Nanobody recognition of a hydrogenase maturation protease

Target, a hydrogenase maturation protease from an Acidobacteriota bacterium: MRTLVGAVGYRNLRDFSAAFSVLDRVAAELRPGTPASELYDKSDHRRIKTEDGEIVLEDVSYNPVAVVQWLQALPIEERFERVILISSLARGRTPGLVSEYRWDGDVPPDDEVQQAITEAVTGIIALENTIVIGGYFKALPAEVVIIEIEPLDHAFGPELSAPVSAAIAPLAERVRRLAALPAAIDDVVVARLPRRHAEKACTP

Starting nanobody: EVQLVESGGGLVQAGGSLRLSCAASGSISSFYQVGWYRQAPGKQRVVVASIISGGRTFYSNSVKGRFTISRDNAKNTVYLQMNSLKPEDTAVYYCWLGGFRSREYWGQGTQVTVSS

Backbone model:
Amino acid sequence: MRTLVGAVGYRNLRDFSAAFSVLDRVAAELRPGTPASELYDKSDHRRIKTEDGEIVLEDVSYNPVAVVQWLQALPIEERFERVILISSLARGRTPGLVSEYRWDGDVPPDDEVQQAITEAVTGIIALENTIVIGGYFKALPAEVVIIEIEPLDHAFGPELSAPVSAAIAPLAERVRRLAALPAAIDDVVVARLPRRHAEKACTP
Amino acid sequence: EVQLVESGGGLVQAGGSLRLSCAASGSISSFYQVGWYRQAPGKQRVVVASIISGGRTFYSNSVKGRFTISRDNAKNTVYLQMNSLKPEDTAVYYCWLGGFRSREYWGQGTQVTVSS
């Protein structure tokens, strides 16, 4: 099974960088003895062979159109069977709470797809826009898992808040299982994407 | 591949100004985040300022109100305007671009020295 684990976020915006910390920990746990580093060449570290496939860890934060174009250009043997997308998103939940769902695959009407493309061109990072555009162009597999971390603090700086920092290790373990085990998706609740206008109030 | 070259560093007296430039060999409009870091002697490299997607800017508390980050996508250049410089601002300044697929790019750095 080939799985993409994609992180969406902003570096140095505290809890809005949490997805990168999850990826770094997943990488360290799958390749023990390989140190994580800001200057580390991530290309060799991000492709982890499993018994029956490969796990790919990527920063997919920018330009949802470019992400979709990349996925469409993959050779058949490199296409992903599962995509796991991780981001921090303020929805008024308890800080550090992790929410997980499988996208139901319901692509919204064409006018909402065009709005997602317009937002991508203006440089707004929104995980939902990558999913909407990817779904519209049939670049995503049937198994798309969305993981949201509720932030406490998104001030400028590198450090995660205490509740978000505490969520990283358990989430990294969950992500490793979802990425490696085909049956792990069977207990993930299926849901639709949230309403678009609410997300604008919650992004930086 | 993108290469970054910083310029505009030098020696300046306290209270003075410098403008740093970071010229990129490729388009900077494709990067979700651009920034400036600095490394003082014997210390860790720390973030100074950043621009994210959508154009919003951020500054560390130590430089807020004195430094201004900007970008010119047509010239593939990132700037740091540094005003009211203090001896504590003495460091090597690095340009950074955060790109797609975990690609990060760093310049070689430019020295800024602020004399009292």

The site consisted mostly of loops. Target Y10, R11, N12 and L13 faced the nanobody's CDR1, CDR2 and framework, while target G123, I125, F156 and P204 met CDR2. CDR3 reached a target strand carrying E58 and D59, along with K42, R46 and W70. Residues are numbered sequentially along each chain, not by an antibody scheme.

All structures and binding effects here are computed, not measured, and may be mistaken. Each nanobody mutant was compared with the baseline, the best design up to that point.

1. G99K, in CDR3, was predicted to be harmful. The glycine had only grazed target D59. Lysine found no stable partner despite that nearby acid, and the nanobody's I52 lost contact with target L13. The long side chain may have disturbed the fit.

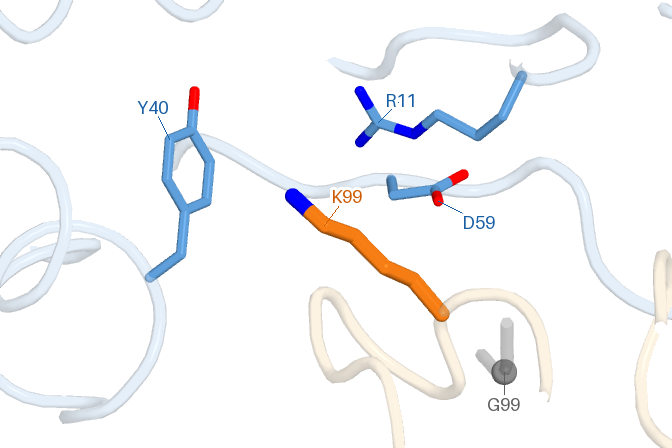
G99K near target R11, Y40 and D59, with the old side chain in gray, the new one in orange and target residues in blue. These views use one predicted model apiece and draw its polar contacts as dashes; the text counts only contacts that most of the models share.

2. With S50W, in CDR2, predicted affinity was far lower. Serine had rested against target F156, whereas the tryptophan mutant could not be placed reliably on the target. The space was probably too tight for so large a ring.

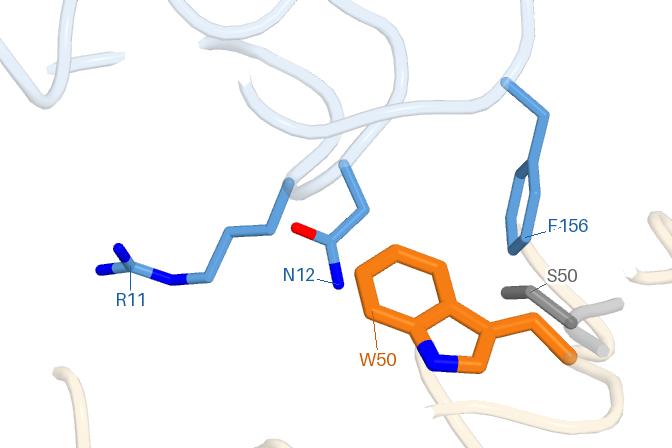
S50W with target R11, N12 and F156.

3. I52V, also in CDR2, lowered predicted affinity. Isoleucine had touched target Y10, L13 and P204, but valine kept only Y10. Being one carbon shorter apparently left it unable to span this hydrophobic patch.

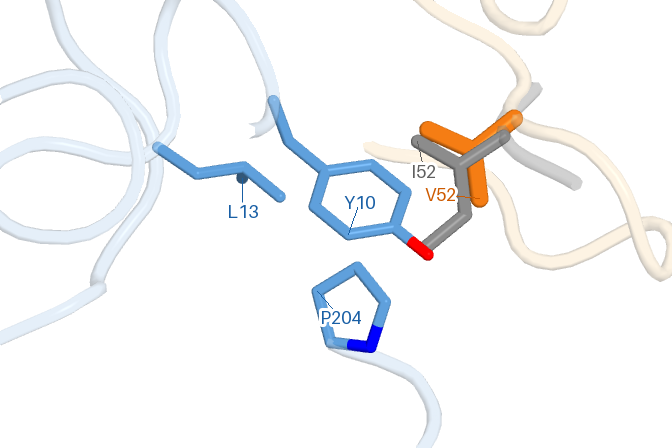
I52V with target Y10, L13 and P204.

4. The CDR2 mutant S53N/R56I/F58L was predicted to be very harmful. S53 had hydrogen-bonded to the backbone of target G123 and touched I125, R56 had brushed target P204, and F58 had lain against target L13 and F156. No dependable binding arrangement emerged, and the loss could not be assigned to any one mutation.

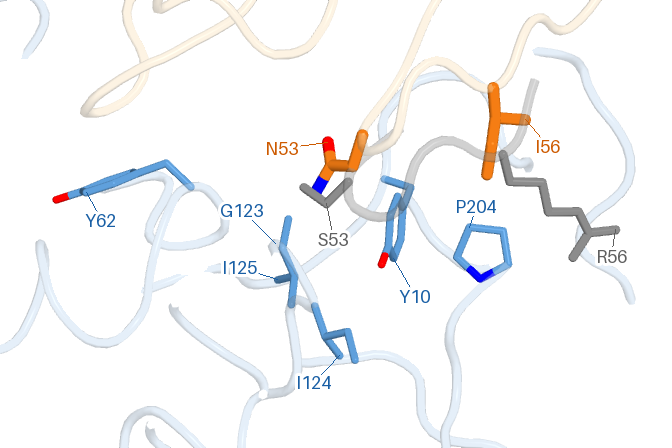
S53N/R56I with target Y10, G123, I125 and P204.

5. Predicted affinity fell sharply with R101G, in CDR3. Arginine had formed a salt bridge with target E58 and leaned on W70, although it also lay near the like charge of target R47. With glycine, the nanobody's placement became uncertain, suggesting that the bridge and packing outweighed any repulsion.

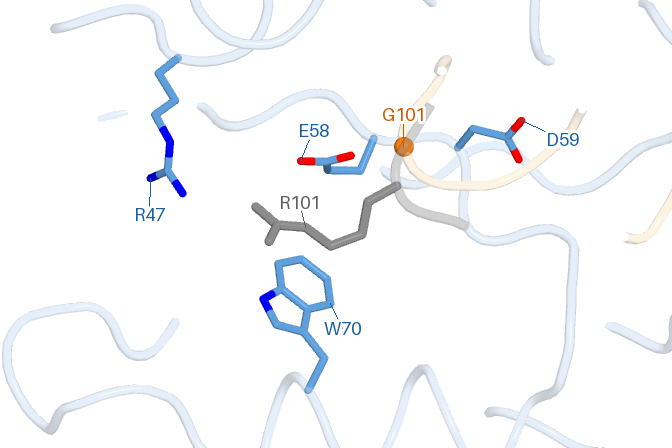
R101G, laid onto the earlier design's pose, with target R47, E58, D59 and W70.

6. Y32H, in CDR1, was predicted to be helpful and became the baseline. Tyrosine had contacted target Y10, S61, Y62 and I125 and hydrogen-bonded to D59. Histidine gave up Y62 and D59 but bonded to the backbone of target G9. The nanobody's Q33 gained target Y10, while its I52 lost target L13. The smaller polar ring may have seated CDR1 more comfortably.

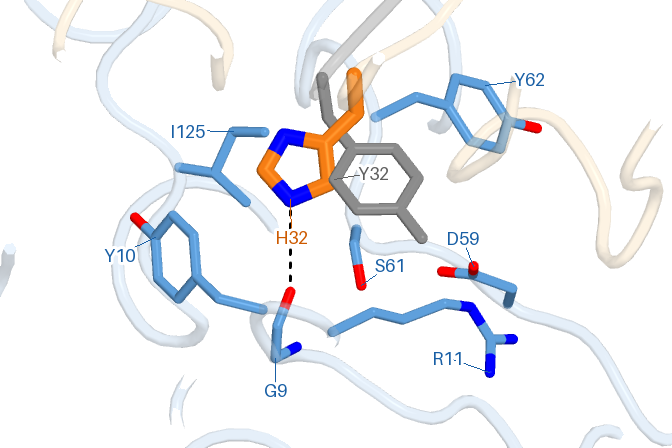
Y32H with target G9, Y10, D59, S61, Y62 and I125.

7. F58R, in CDR2, gave lower predicted affinity. Phenylalanine had covered target L13 and F156, while arginine reached only F156, and the nanobody's S53 no longer packed against target G123. New CDR3 contacts with target R11, Y40 and S43 did not compensate. A charged group seemed ill suited to this nonpolar surface.

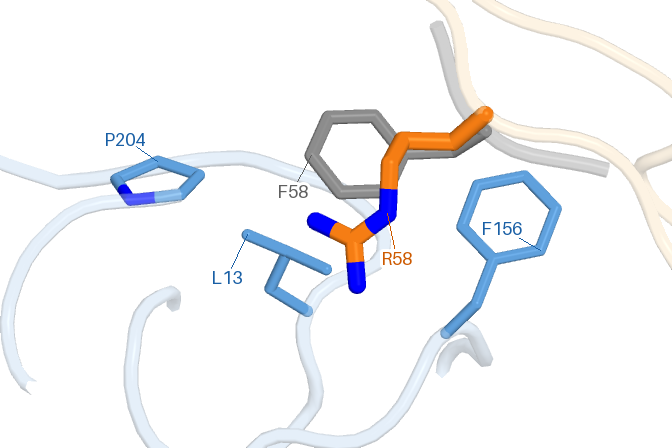
F58R with target L13, F156 and P204.

8. H32Y/G54R/R56I, spanning CDR1 and CDR2, was predicted to be strongly harmful. It restored the original tyrosine, put a long cation beside target T122 and G123, and removed an arginine that had hydrogen-bonded to the backbone of target P204. The resulting complex was too uncertain to show which change mattered most.

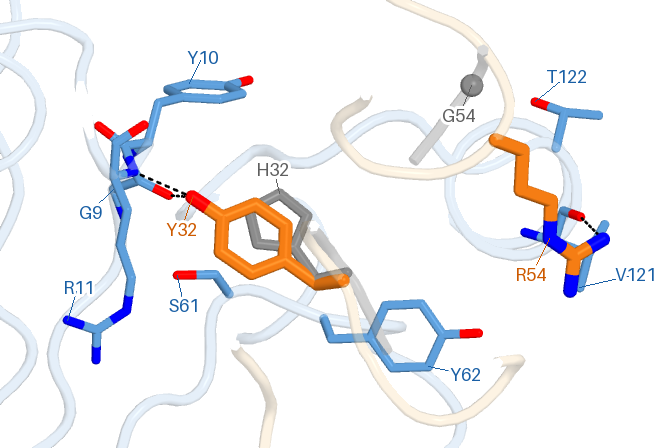
H32Y/G54R with target G9, Y10, Y62 and T122.

9. G54I, in CDR2, raised predicted affinity and joined Y32H in the baseline. Glycine had merely skirted target T122 and G123. Isoleucine nestled against target G123 and I124, and the nanobody's S53 regained its hydrogen bond to the G123 backbone. The hydrophobic side chain probably filled unused space and steadied its neighbor.

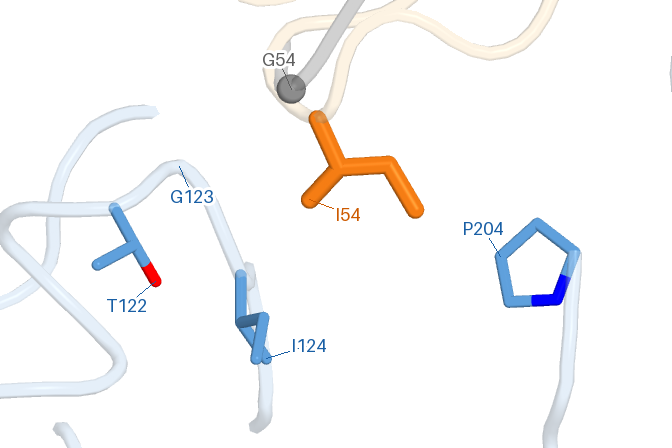
G54I with target T122, G123 and I124.

10. For H32F, in CDR1, predicted affinity was much lower. Both rings contacted target Y10, S61 and I125, and the nanobody's R101 even gained contacts with target S43, H45 and E58, so the contacts did not explain the drop. Unlike histidine and tyrosine, phenylalanine has no polar group, which this position may need.

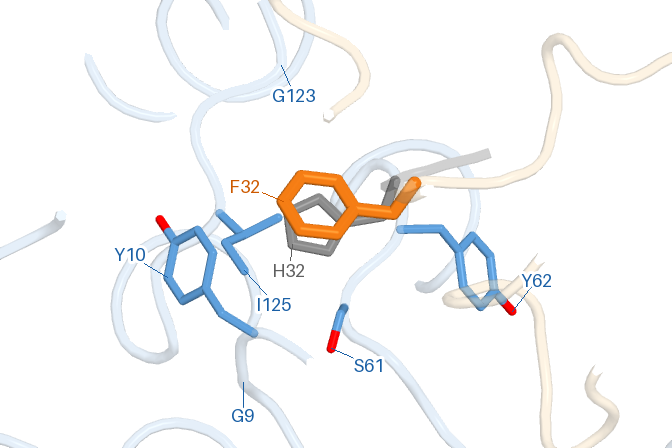
H32F with target Y10, S61 and I125.

11. R103E, in CDR3, was predicted to be very harmful. Arginine had sat near target R46, so reversing the charge might have offered an attraction, but glutamate made no lasting contact. The nanobody's H32 gained target Y62. Neither change accounted for the size of the loss.

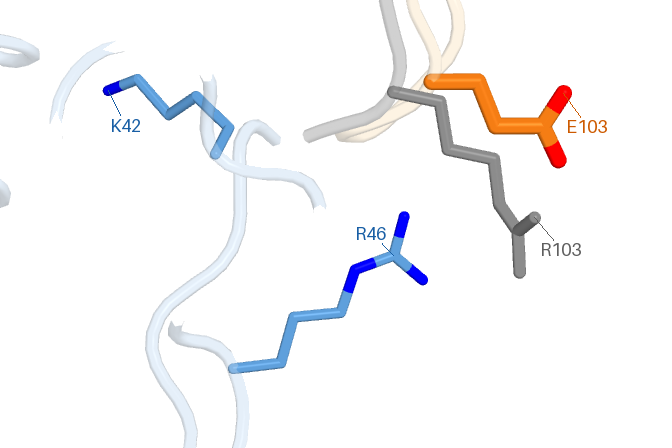
R103E with target K42 and R46.

12. G99E, in CDR3, greatly reduced predicted affinity. Glycine had lain lightly against target D59, S61 and Y62, and glutamate only grazed Y62. CDR1 rearranged: its H32 lost target Y10, S61 and I125, while its F31 picked up target Y62, N63 and G123. Since lysine had also fared poorly here, limited room or a need for glycine's flexibility seemed likelier than charge alone.

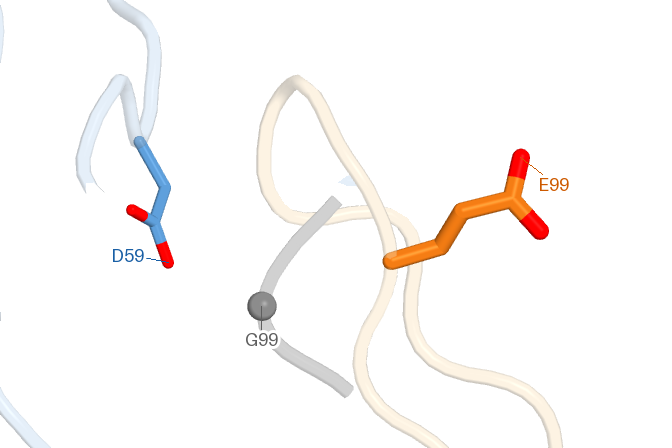
G99E with target D59.

13. S102V, in CDR3, was predicted to be harmful. Serine had touched target R46 and hydrogen-bonded to E58 and the backbone of D59. Valine lay against target Y40 and R46 but made neither bond. The hydroxyl was apparently worth more than the added nonpolar contact.

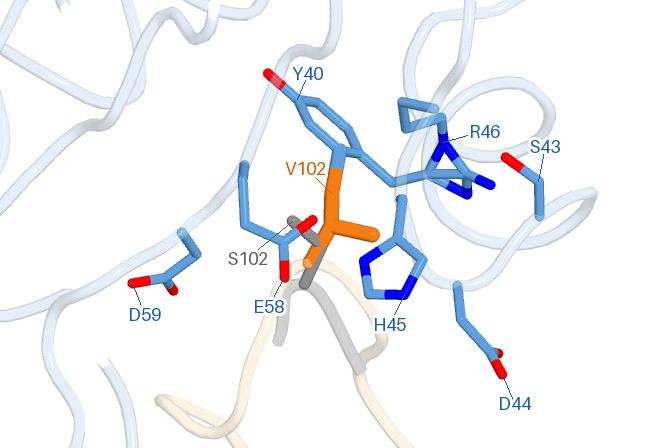
S102V with target Y40, R46, E58 and D59.

14. Predicted affinity was lower with F58M, in CDR2. Methionine retained both target partners, L13 and F156, so no lost contact explained the result. Together with F58R, this suggested that a flat, rigid ring fitted the patch better than a flexible chain.

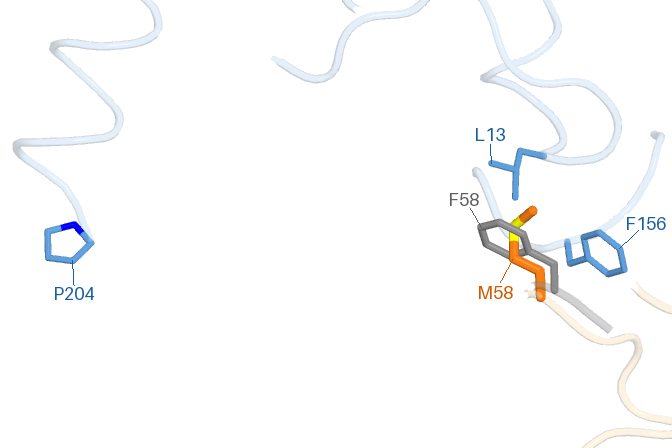
F58M with target L13, F156 and P204.

15. S53N/R56I/F58G, in CDR2, brought a large fall in predicted affinity. Asparagine bonded to target Y10 instead of the G123 backbone, isoleucine lost arginine's hold on target P204, and glycine left just a trace of contact with target F156. The nanobody's I52 gained target L13 and F156, but its H32 lost target Y10. With several anchors altered together, no single cause stood out.

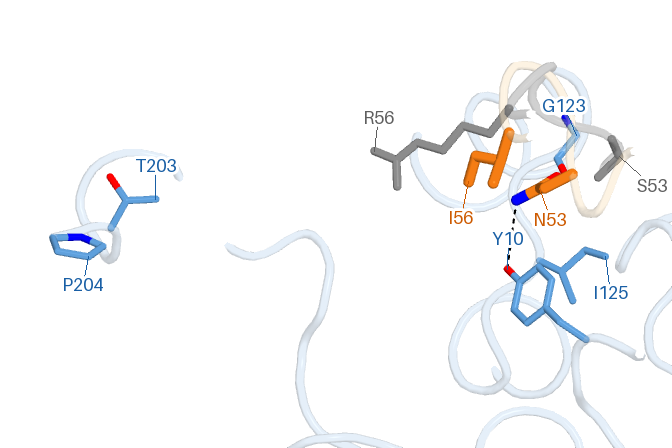
S53N/R56I with target Y10, G123, I125 and P204.

16. H32S/Q33E/S50T, across CDR1 and CDR2, was predicted to be helpful and became the baseline, retaining G54I. Serine only skimmed target Y10, S61 and I125, where histidine had packed. Glutamate kept glutamine's contacts with target Y10 and R11, including the bond to the R11 backbone, and added a hydrogen bond to N12. Threonine kept target F156 and also reached N12. Closer engagement of N12 was a plausible cause, as was an acid beside target R11, but no mutation was tested alone.

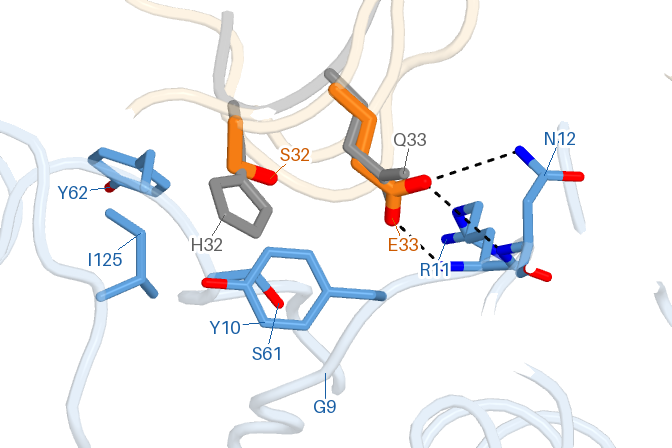
H32S/Q33E with target Y10, R11, N12, S61 and I125.

17. R103Y, in CDR3, was predicted to be harmless but no improvement, and it was not kept. Tyrosine rested on target K42, which arginine had scarcely reached, and the nanobody's S32 gained target I125. The positive charge thus seemed dispensable, although glutamate had been poorly tolerated here.

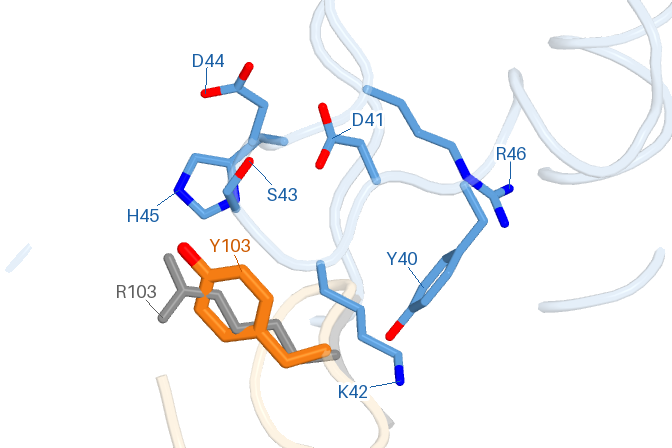
R103Y with target Y40, K42 and R46.

The best design was mutant 16, which differed from the start by Y32S/Q33E/S50T/G54I. Its predicted affinity was far higher, and its interface was modelled with confidence.

Final nanobody: EVQLVESGGGLVQAGGSLRLSCAASGSISSFSEVGWYRQAPGKQRVVVATIISIGRTFYSNSVKGRFTISRDNAKNTVYLQMNSLKPEDTAVYYCWLGGFRSREYWGQGTQVTVSS

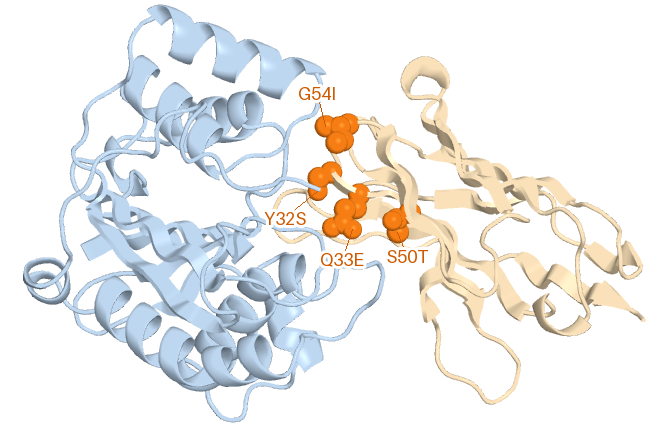
The final complex, with the target in pale blue, the nanobody in pale orange and side chains that differ from the start as orange spheres.

Against this target, the predictions favored a nanobody that combined hydrogen bonds with closely fitted hydrophobic side chains. Its E33 and Y37 bonded to the target's R11–N12 loop, supported by V47, T50 and W96, although E33 and T50 were only tested together with S32. In CDR2, the preferred residues were isoleucine at 52 for target Y10 and P204, isoleucine at 54 for target G123 and I124, and phenylalanine at 58 for target L13 and F156. The nanobody's S53 and R56, never changed singly, met target G123 and P204. In CDR3, the predictions favored arginine at 101 and a small hydroxyl-bearing residue at 102 to engage target E58 and D59, with the nanobody's F100 against target Y62.

Nanobody position 32 appeared to suit a modestly sized polar residue, position 50 a small one and position 99 glycine. The changes to avoid were phenylalanine at 32, great bulk at 50, a shorter chain at 52, loss of the ring at 58, long charged residues at 99, loss of the polar side chains at 101 or 102, and glutamate at 103.